The target is a DUF6924 domain-containing protein from Ceraceosorus.

Target sequence: MAPSPIFNLSAQDADKILSEIRSSGYIREVASDVPPEESGLWDVVHFVPDSFSPSAKLENQEAIIDHAVETLEKQEWDSTAIVVADERTAKDGSLLIYNVDSTQPKGKRLVGKLRAVPRSVIEVVCNLQVSNMDLKEYANCIKEGDVFDAGS

Starting nanobody, numbered sequentially along its chain: QVQLQESGGGLVQAGGSLRLSCAASGGSSHFLLMAWFRQAPGKAREFAAGINASGDKTDYEDSVKGRFTISRDNAKNTMYLQMNSLKPEDTAVYYCAAARLTSNSGPWVESNYKYWGKGTQVTVSS

Structure prediction before any mutation:
Amino acid sequence: MAPSPIFNLSAQDADKILSEIRSSGYIREVASDVPPEESGLWDVVHFVPDSFSPSAKLENQEAIIDHAVETLEKQEWDSTAIVVADERTAKDGSLLIYNVDSTQPKGKRLVGKLRAVPRSVIEVVCNLQVSNMDLKEYANCIKEGDVFDAGS
Amino acid sequence: QVQLQESGGGLVQAGGSLRLSCAASGGSSHFLLMAWFRQAPGKAREFAAGINASGDKTDYEDSVKGRFTISRDNAKNTMYLQMNSLKPEDTAVYYCAAARLTSNSGPWVESNYKYWGKGTQVTVSS
Repeated sequence: MAPSPIFNLSAQDADKILSEIRSSGYIREVASDVPPEESGLWDVVHFVPDSFSPSAKLENQEAIIDHAVETLEKQEWDSTAIVVADERTAKDGSLLIYNVDSTQPKGKRLVGKLRAVPRSVIEVVCNLQVSNMDLKEYANCIKEGDVFDAGS
Repeated sequence: QVQLQESGGGLVQAGGSLRLSCAASGGSSHFLLMAWFRQAPGKAREFAAGINASGDKTDYEDSVKGRFTISRDNAKNTMYLQMNSLKPEDTAVYYCAAARLTSNSGPWVESNYKYWGKGTQVTVSS
């Protein structure tokens, strides 16, 4: 399964963000008899290497989405879910998730967005990648200021 | 720990009705999918009805369509199964199940469901 990209547009340490994402309670449930790295969920999200992410062109939501669809997919990334660490991440630790339809033209690719605590990111991304569910399943957390937390 | 507790099972005459409830407690309060599975005597456990978190996607095993209605109250973390026009063939242990993830095999496949109740007996007499 191709990873969903994380873009770090914050001052936060990328390793710290990834460590918090990987503290997912669901990984521990699935991987109770194996190391978490062998769960199939450990690498479902990953930071985009600097060589793939020209920072000068990632000035807004549309630019990030279009880069993922038009460039990263050709490099074996999944653009269906995009994770962004932004200025709010530095304040409350939460991460932004875009749900993207790459079959649409520029300007029409954003299906929805959700802000989540790091430990709940993996389950949201996995469900989006399957593409038989969308972010309306988390509707109570789509509103401004709301952050999705699965509770474990 | 997440716990699922079924209630509402019992003995009912053919043609009658029962309403099953499943309350979720302890731990995560967000389940992407909830479903009822049933196991008749001597048979494998099988999907009966399922519902997603938003409530707008439901599915039913063919033999219960039109007679069973699944619903969900997310504020109470409770799922319901209204069973009407019951038949002796509906006799089974009914299990509440919940899932945080879907899969490419579809939302109603048993392997998606990591959280299970202990089951409630429904017996439909002739």

All structures and outcomes here are computed rather than measured, with effects on binding inferred from models of the complex.

## Step 1: S28L/T102V/G106N

Binder S28, in CDR1, hydrogen-bonds to the backbone of target A150. In CDR3, T102 rests against target N127, V130 and N132, hydrogen-bonding to the asparagines, while G106 grazes N132.

The triple substitution is predicted to be severely damaging, so the starting design remains the parent sequence. No reliable complex emerges from which to read new contacts. Valine has threonine's shape without its hydroxyl, which may matter beside N132, although the other substitutions could also be responsible.

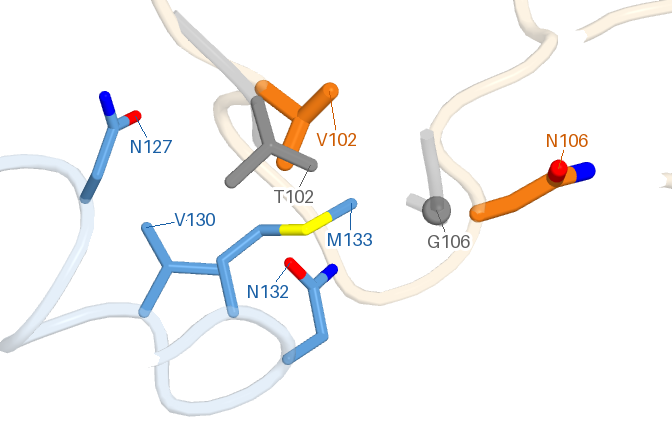
T102V/G106N overlaid on the parent's pose, with old side chains in gray, new ones in orange and target N127, V130, N132 and M133 in blue. Here and below, any dashes link polar atoms that lie close in one sampled model; only those that persist from model to model count as bonds in the text.

## Step 2: S54N/D56Y

In CDR2, the backbone of S54 hydrogen-bonds to target E137. Binder D56 forms a salt bridge with target K136 but also lies near the like charge of E137.

Predicted binding is far weaker, and the parent sequence stands. The variant's placement is uncertain. Tyrosine would remove the repulsion, but the missing salt bridge or the added bulk in this loop may cost more.

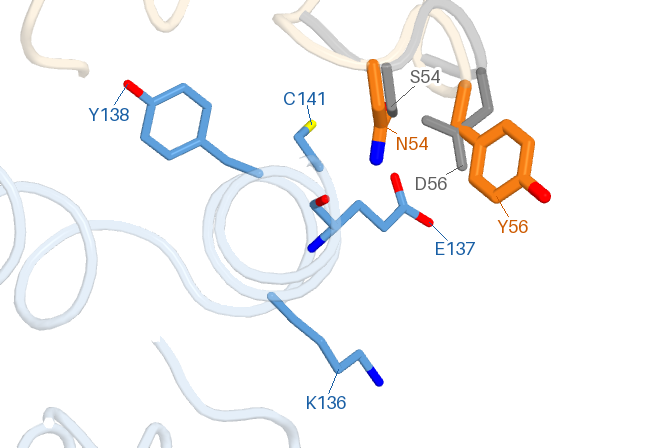
S54N/D56Y with target K136, E137, Y138 and C141.

## Step 3: L32I/N52Q

L32 in CDR1 lies against target N127 and E137, and N52 in CDR2 both touches and hydrogen-bonds to E137.

Conservative as they are, the substitutions underperform badly in silico and are dropped. With no dependable model, the cause is conjecture: isoleucine branches closer to the backbone and glutamine reaches farther, so either could upset a close fit around E137.

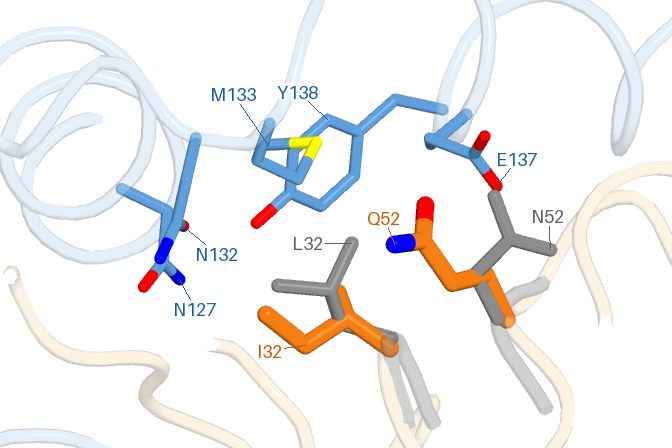
L32I/N52Q with target N127, M133, E137 and Y138.

## Step 4: S29T/N52S/L101F

S29 in CDR1 only brushes target A150. Binder N52 hydrogen-bonds to target E137, and L101 in CDR3 leans on target Y26.

This variant outperforms the parent sequence in silico and replaces it. Binder T29 stays peripheral, S52 keeps the bond to E137 with a smaller side chain, and F101 reaches target V30 as well as Y26. Elsewhere, binder H30 gains hydrogen bonds to the backbones of E137 and A150 and settles against A150, while S28 loses its bond there. Binder D56 no longer sits close to the charge of E137. Broader nonpolar contact and better seating of CDR1 and CDR2 may both contribute, but no substitution can be credited alone.

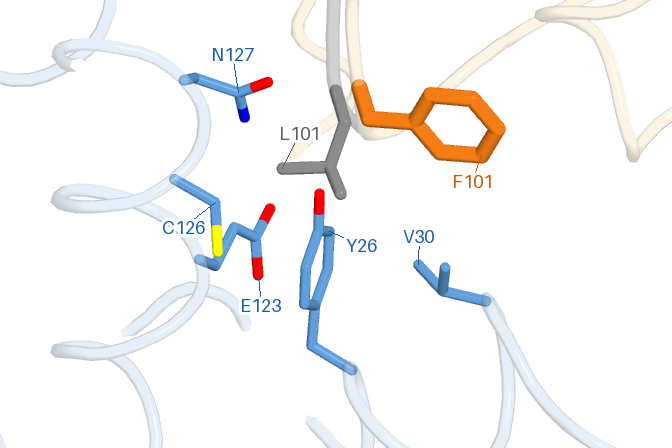
L101F with target Y26, V30, E123 and N127.

## Step 5: L32P/A53V/K114L

Binder L32 now touches target N127, M133 and E137. A53 in CDR2 sits against E137 and bonds to it through the backbone, while K114 in CDR3 has marginal contact with target E29.

The set is predicted to be highly damaging and is discarded. No trustworthy interface is modelled. Proline may distort CDR1, or valine may crowd E137.

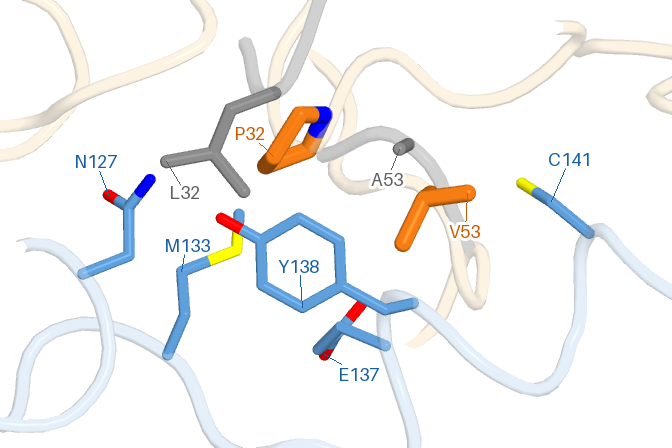
L32P/A53V with target N127, M133, E137 and C141.

## Step 6: S52I/D56N

Binder S52 hydrogen-bonds to target E137, and binder D56 pairs with target K136.

Predicted binding is much weaker, leaving the parent sequence in place. The new contacts cannot be established, but isoleucine has no hydroxyl and asparagine no charge, so CDR2 plausibly loses part of its polar hold on this target helix.

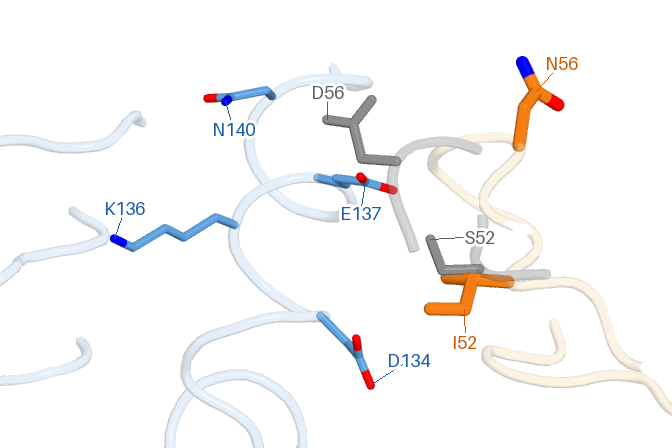
S52I/D56N with target D134, K136, E137 and N140.

## Step 7: S52A/D56Q/R100N

Binder S52 and D56 engage target E137 and K136, respectively. R100 in CDR3 lies along target Y26, forms salt bridges with E29 and E123, and bonds through its backbone to N127.

The variant underperforms by a wide margin in silico and is set aside, with no settled binding geometry. Removing a hydroxyl and two charges probably weakens separate parts of the interface at once.

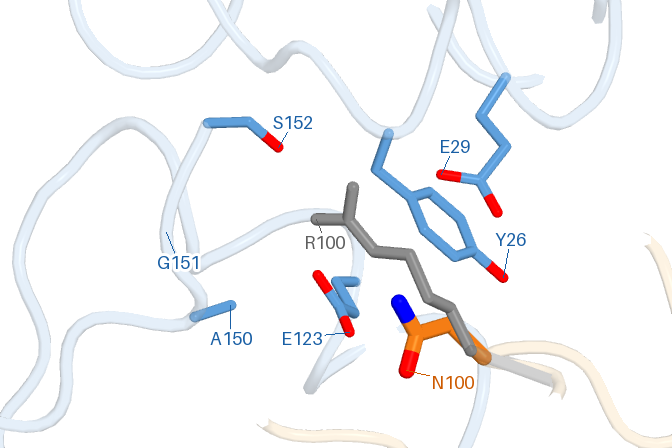
R100N overlaid on the parent's pose, with target Y26, E29, E123 and S152.

## Step 8: S52R/Y115A

Binder S52 bonds to target E137, while Y115 in CDR3 rests on target E29 and hydrogen-bonds to it.

This pair is predicted to be very damaging and is not kept. The complex is too uncertain to inspect. Arginine would complement the charge of E137, yet it may be too large for this position, and alanine gives up the tyrosine's ring and hydroxyl.

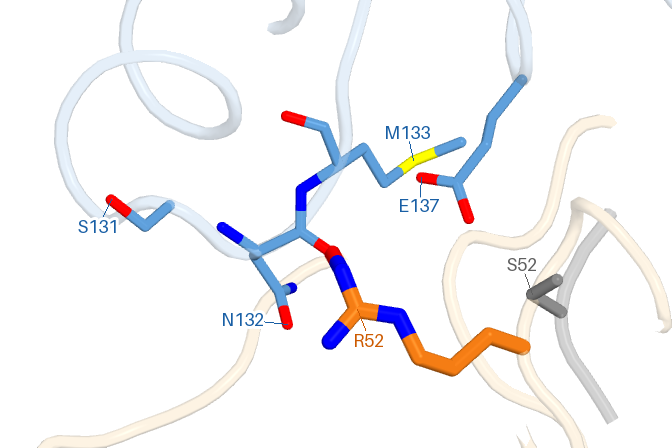
S52R with target S131, N132, M133 and E137.

## Step 9: H30Y/R100K

H30 in CDR1 nestles among target Y138, C141, F148 and A150, hydrogen-bonding to the backbones of E137 and A150. Binder R100 bridges target E29 and E123.

Predicted binding is weaker, and the parent sequence is retained. Y30 preserves most of the histidine's contacts but loses the backbone-to-backbone bond with A150. K100 still touches the glutamates without forming a salt bridge to either. Lysine's amine seems less able to span them than arginine's broad guanidinium group, though H30Y may share the cost.

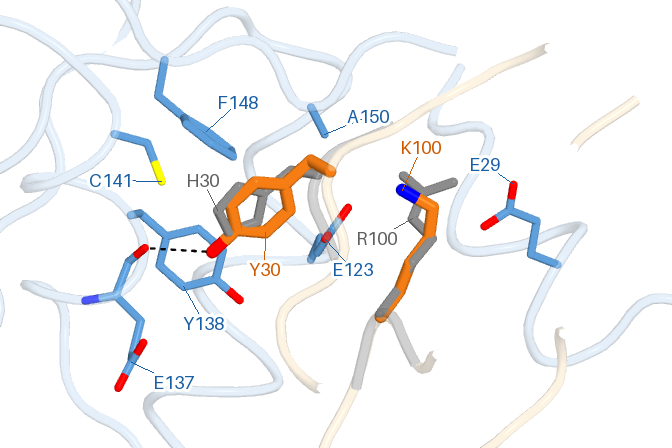
H30Y/R100K with target E29, E123, Y138, F148 and A150.

## Step 10: S28P/L32V/K57H

Binder S28 skims the target's C-terminal A150, G151 and S152. Binder L32 contacts target N127, M133 and E137, and K57 in CDR2 also lies against M133.

In silico, the variant greatly underperforms the parent sequence, which stays. Its position on the target is unresolved. Valine may be too short to fill the leucine's space, and proline may constrain CDR1 unfavorably.

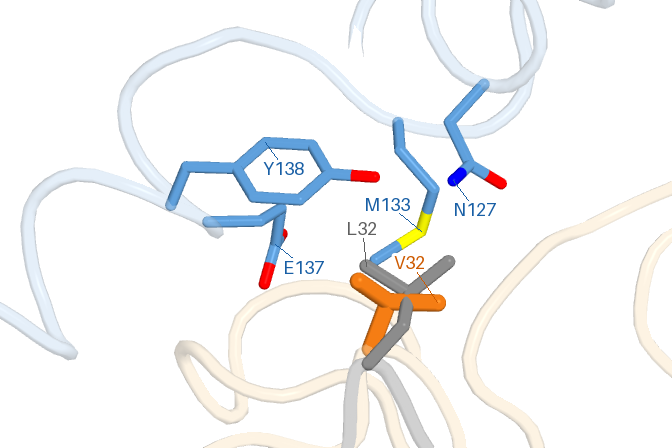
L32V with target N127, M133, E137 and Y138.

## Step 11: S52H/D56N

Binder S52 supplies a hydrogen bond to target E137, and D56 a salt bridge to target K136.

The substitutions are predicted to be strongly damaging and are rejected. No credible arrangement is found. Histidine can donate a hydrogen bond, but its ring may not fit here. Since D56N also appears in step 6, the lost charge could explain both results.

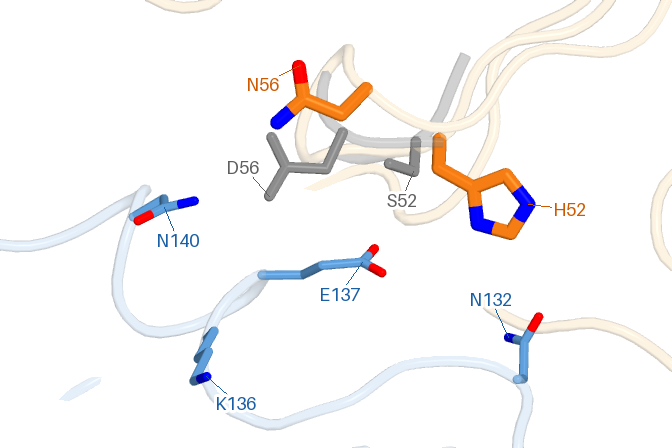
S52H/D56N with target N132, K136, E137 and N140.

## Step 12: R100K/Y115S

Binder R100 and Y115 converge on target E29, through a salt bridge and a hydrogen bond respectively. R100 also pairs with target E123.

The variant underperforms in silico and is not carried forward. K100 keeps the salt bridge to E123 but not to E29, and S115 makes no lasting contact with the target. A looser hold on E29 is the likely cause, with both substitutions implicated.

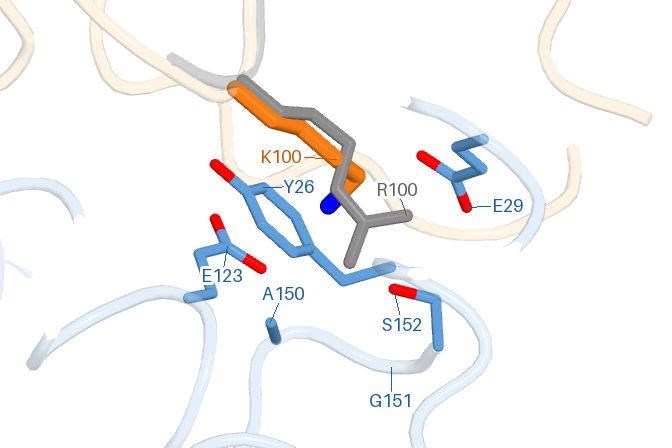
R100K with target Y26, E29, E123 and S152.

## Step 13: S28P/R100S/N104R

Binder S28 lightly touches the target's C-terminus, and N104 in CDR3 just reaches target V130. Binder R100 pairs with target E29 and E123.

Far weaker predicted binding leaves the parent sequence unchanged. New contacts cannot be assigned, but serine lacks both the reach and the charge to engage the glutamates as arginine does. An arginine at position 104 apparently does not compensate.

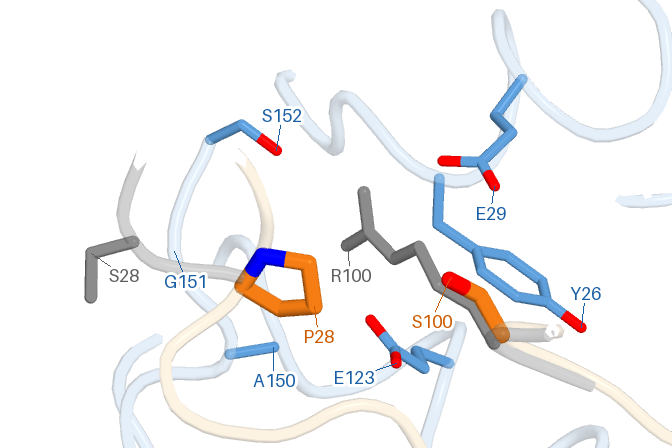
S28P/R100S overlaid on the parent's pose, with target E29, E123, A150 and G151.

## Step 14: A53S/S54P

Binder A53 and S54 hydrogen-bond to target E137 through their backbones. S54 also bonds to it with its hydroxyl and touches target N140.

The pair is predicted to be severely damaging and is dropped. Although no firm model results, chemistry suggests a cause: proline has neither a backbone NH nor a hydroxyl to offer the carboxylate. The effect of A53S cannot be separated.

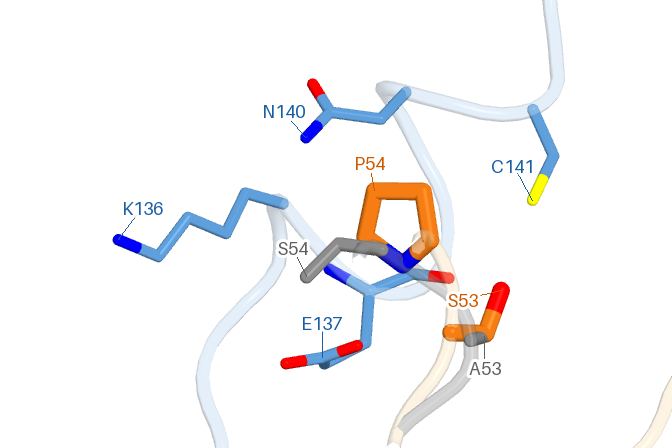
A53S/S54P overlaid on the parent's pose, with target K136, E137, N140 and C141.

## Step 15: L33I/F101T

L33 in CDR1 rests against target M133, and the ring of binder F101 lies on target Y26 and V30.

The change is predicted to be advantageous, and the variant becomes the parent sequence. I33 keeps only a glancing contact with M133. T101 gives up V30 but stays against Y26 and gains hydrogen bonds to target Y26 and N127. The site accommodates leucine and phenylalanine, yet a small hydroxyl-bearing residue may better satisfy its polar groups. L33I could contribute too, although its contacts do not show how.

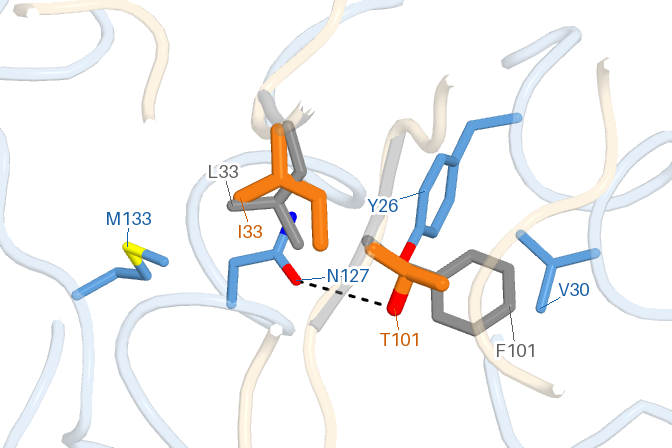
L33I/F101T with target Y26, V30, N127 and M133.

## Step 16: L32Y/S52Y/G106N

Binder L32 is now surrounded by target N127, M133, E137 and Y138. Binder S52 bonds to E137, and G106 lies at the edge of target N132.

Predicted binding is much weaker, so none of the substitutions is kept. The nanobody cannot be placed reliably. Two aromatic rings probably overfill the space around E137.

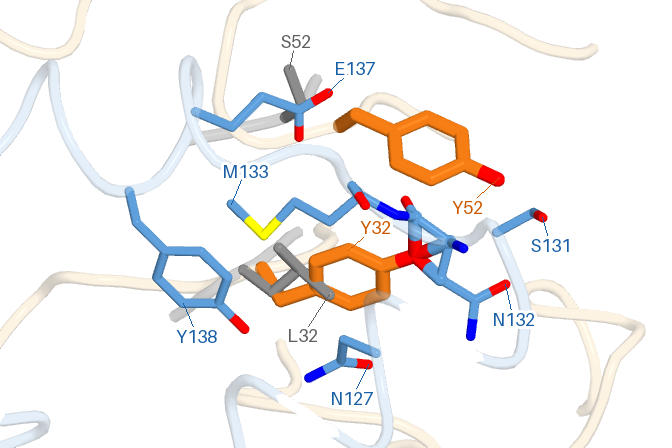
L32Y/S52Y with target N127, N132, M133, E137 and Y138.

## Step 17: R100K/N104S

In the current parent sequence, R100 forms salt bridges with target E29 and E123 and hydrogen-bonds to target N127 and S152. Binder N104 scarcely meets target V130.

The variant underperforms heavily in silico and is discarded, with no well-defined complex. Lysine probably cannot reproduce the arginine's network. The contacts do not explain why the loss is larger than in steps 9 and 12; both the parent and the accompanying substitution differ.

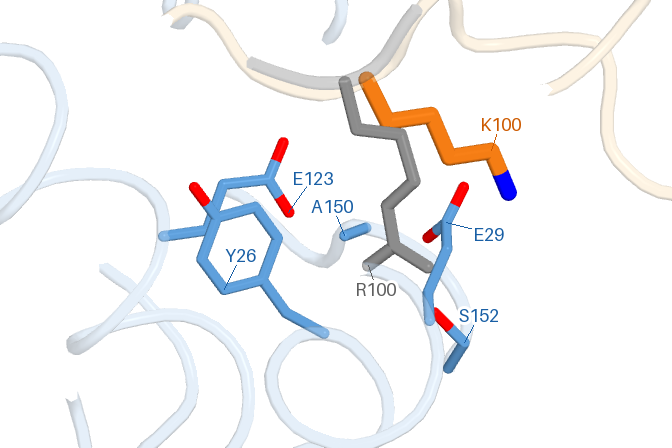
R100K with target Y26, E29, E123, A150 and S152.

## Step 18: S28P/L32M/N104D

Binder S28 brushes target A150 and G151, and binder N104 grazes target V130. Binder L32 fits among target N127, M133, E137 and Y138.

Together the substitutions are predicted to be highly damaging, and the parent sequence stands. The binding geometry is again uncertain. Methionine is nonpolar but may not match leucine's branched shape, while the proline or the new negative charge could also be at fault.

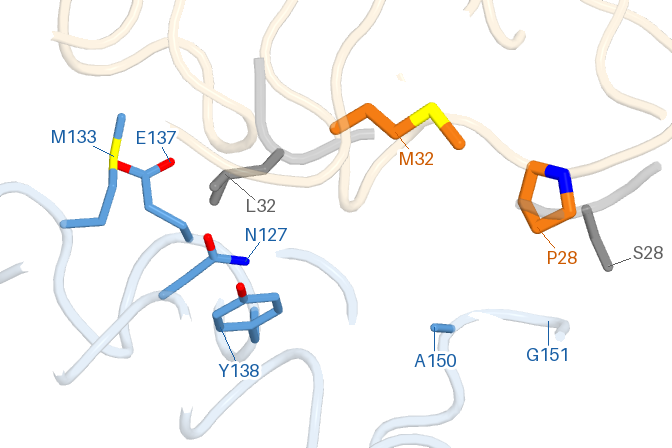
S28P/L32M overlaid on the parent's pose, with target N127, M133, E137, Y138 and A150.

## The resulting design

The best design is the one from step 15, which carries S29T/L33I/N52S/L101T relative to the start. Its predicted binding is far stronger than that of the starting nanobody, and its interface is modelled with confidence.

Final sequence: QVQLQESGGGLVQAGGSLRLSCAASGGSTHFLIMAWFRQAPGKAREFAAGISASGDKTDYEDSVKGRFTISRDNAKNTMYLQMNSLKPEDTAVYYCAAARTTSNSGPWVESNYKYWGKGTQVTVSS

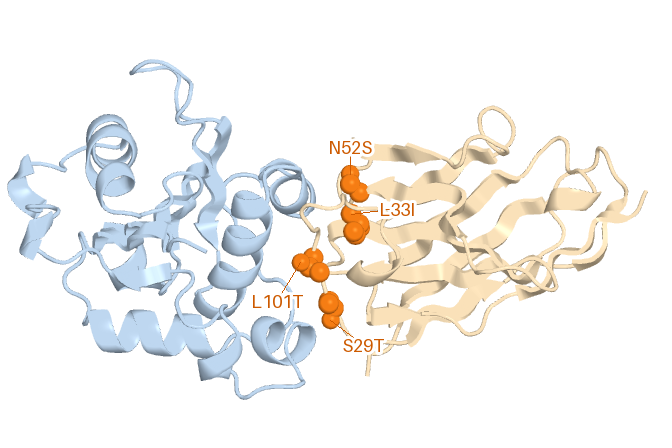
The final complex, with the target in pale blue, the binder in pale orange and side chains that differ from the start as orange spheres.

## What the target asks of a binder

The predictions favor a compact CDR2 that surrounds target E137 with hydrogen bonds, from the hydroxyls of S52 and S54 and the backbones of A53 and S54, while an acidic D56 pairs with target K136. Position 52 appears to need a small polar side chain: serine and asparagine are accommodated, whereas every variant with a larger or nonpolar residue there falls far behind. In CDR1, the models favor histidine at 30, against target Y138, C141, F148 and A150, and leucine at 32, where even similar nonpolar residues occur only in variants with much weaker predicted binding.

In CDR3, the predictions favor arginine at 100 to span target E29 and E123, supported by tyrosine at 115. Threonine at 101 suits target Y26 and N127, and binder T102 and S103 extend the hydrogen bonding to target N132. Target M133 is covered by binder L32, K57, T102 and P107.

The changes to avoid, on this evidence, are added bulk around target E137, proline in the contacting parts of CDR1 and CDR2, loss of the charge at binder position 56, and replacement of R100, even by lysine. Because every step combines substitutions, each of these preferences is an inference from recurring patterns and modelled contacts.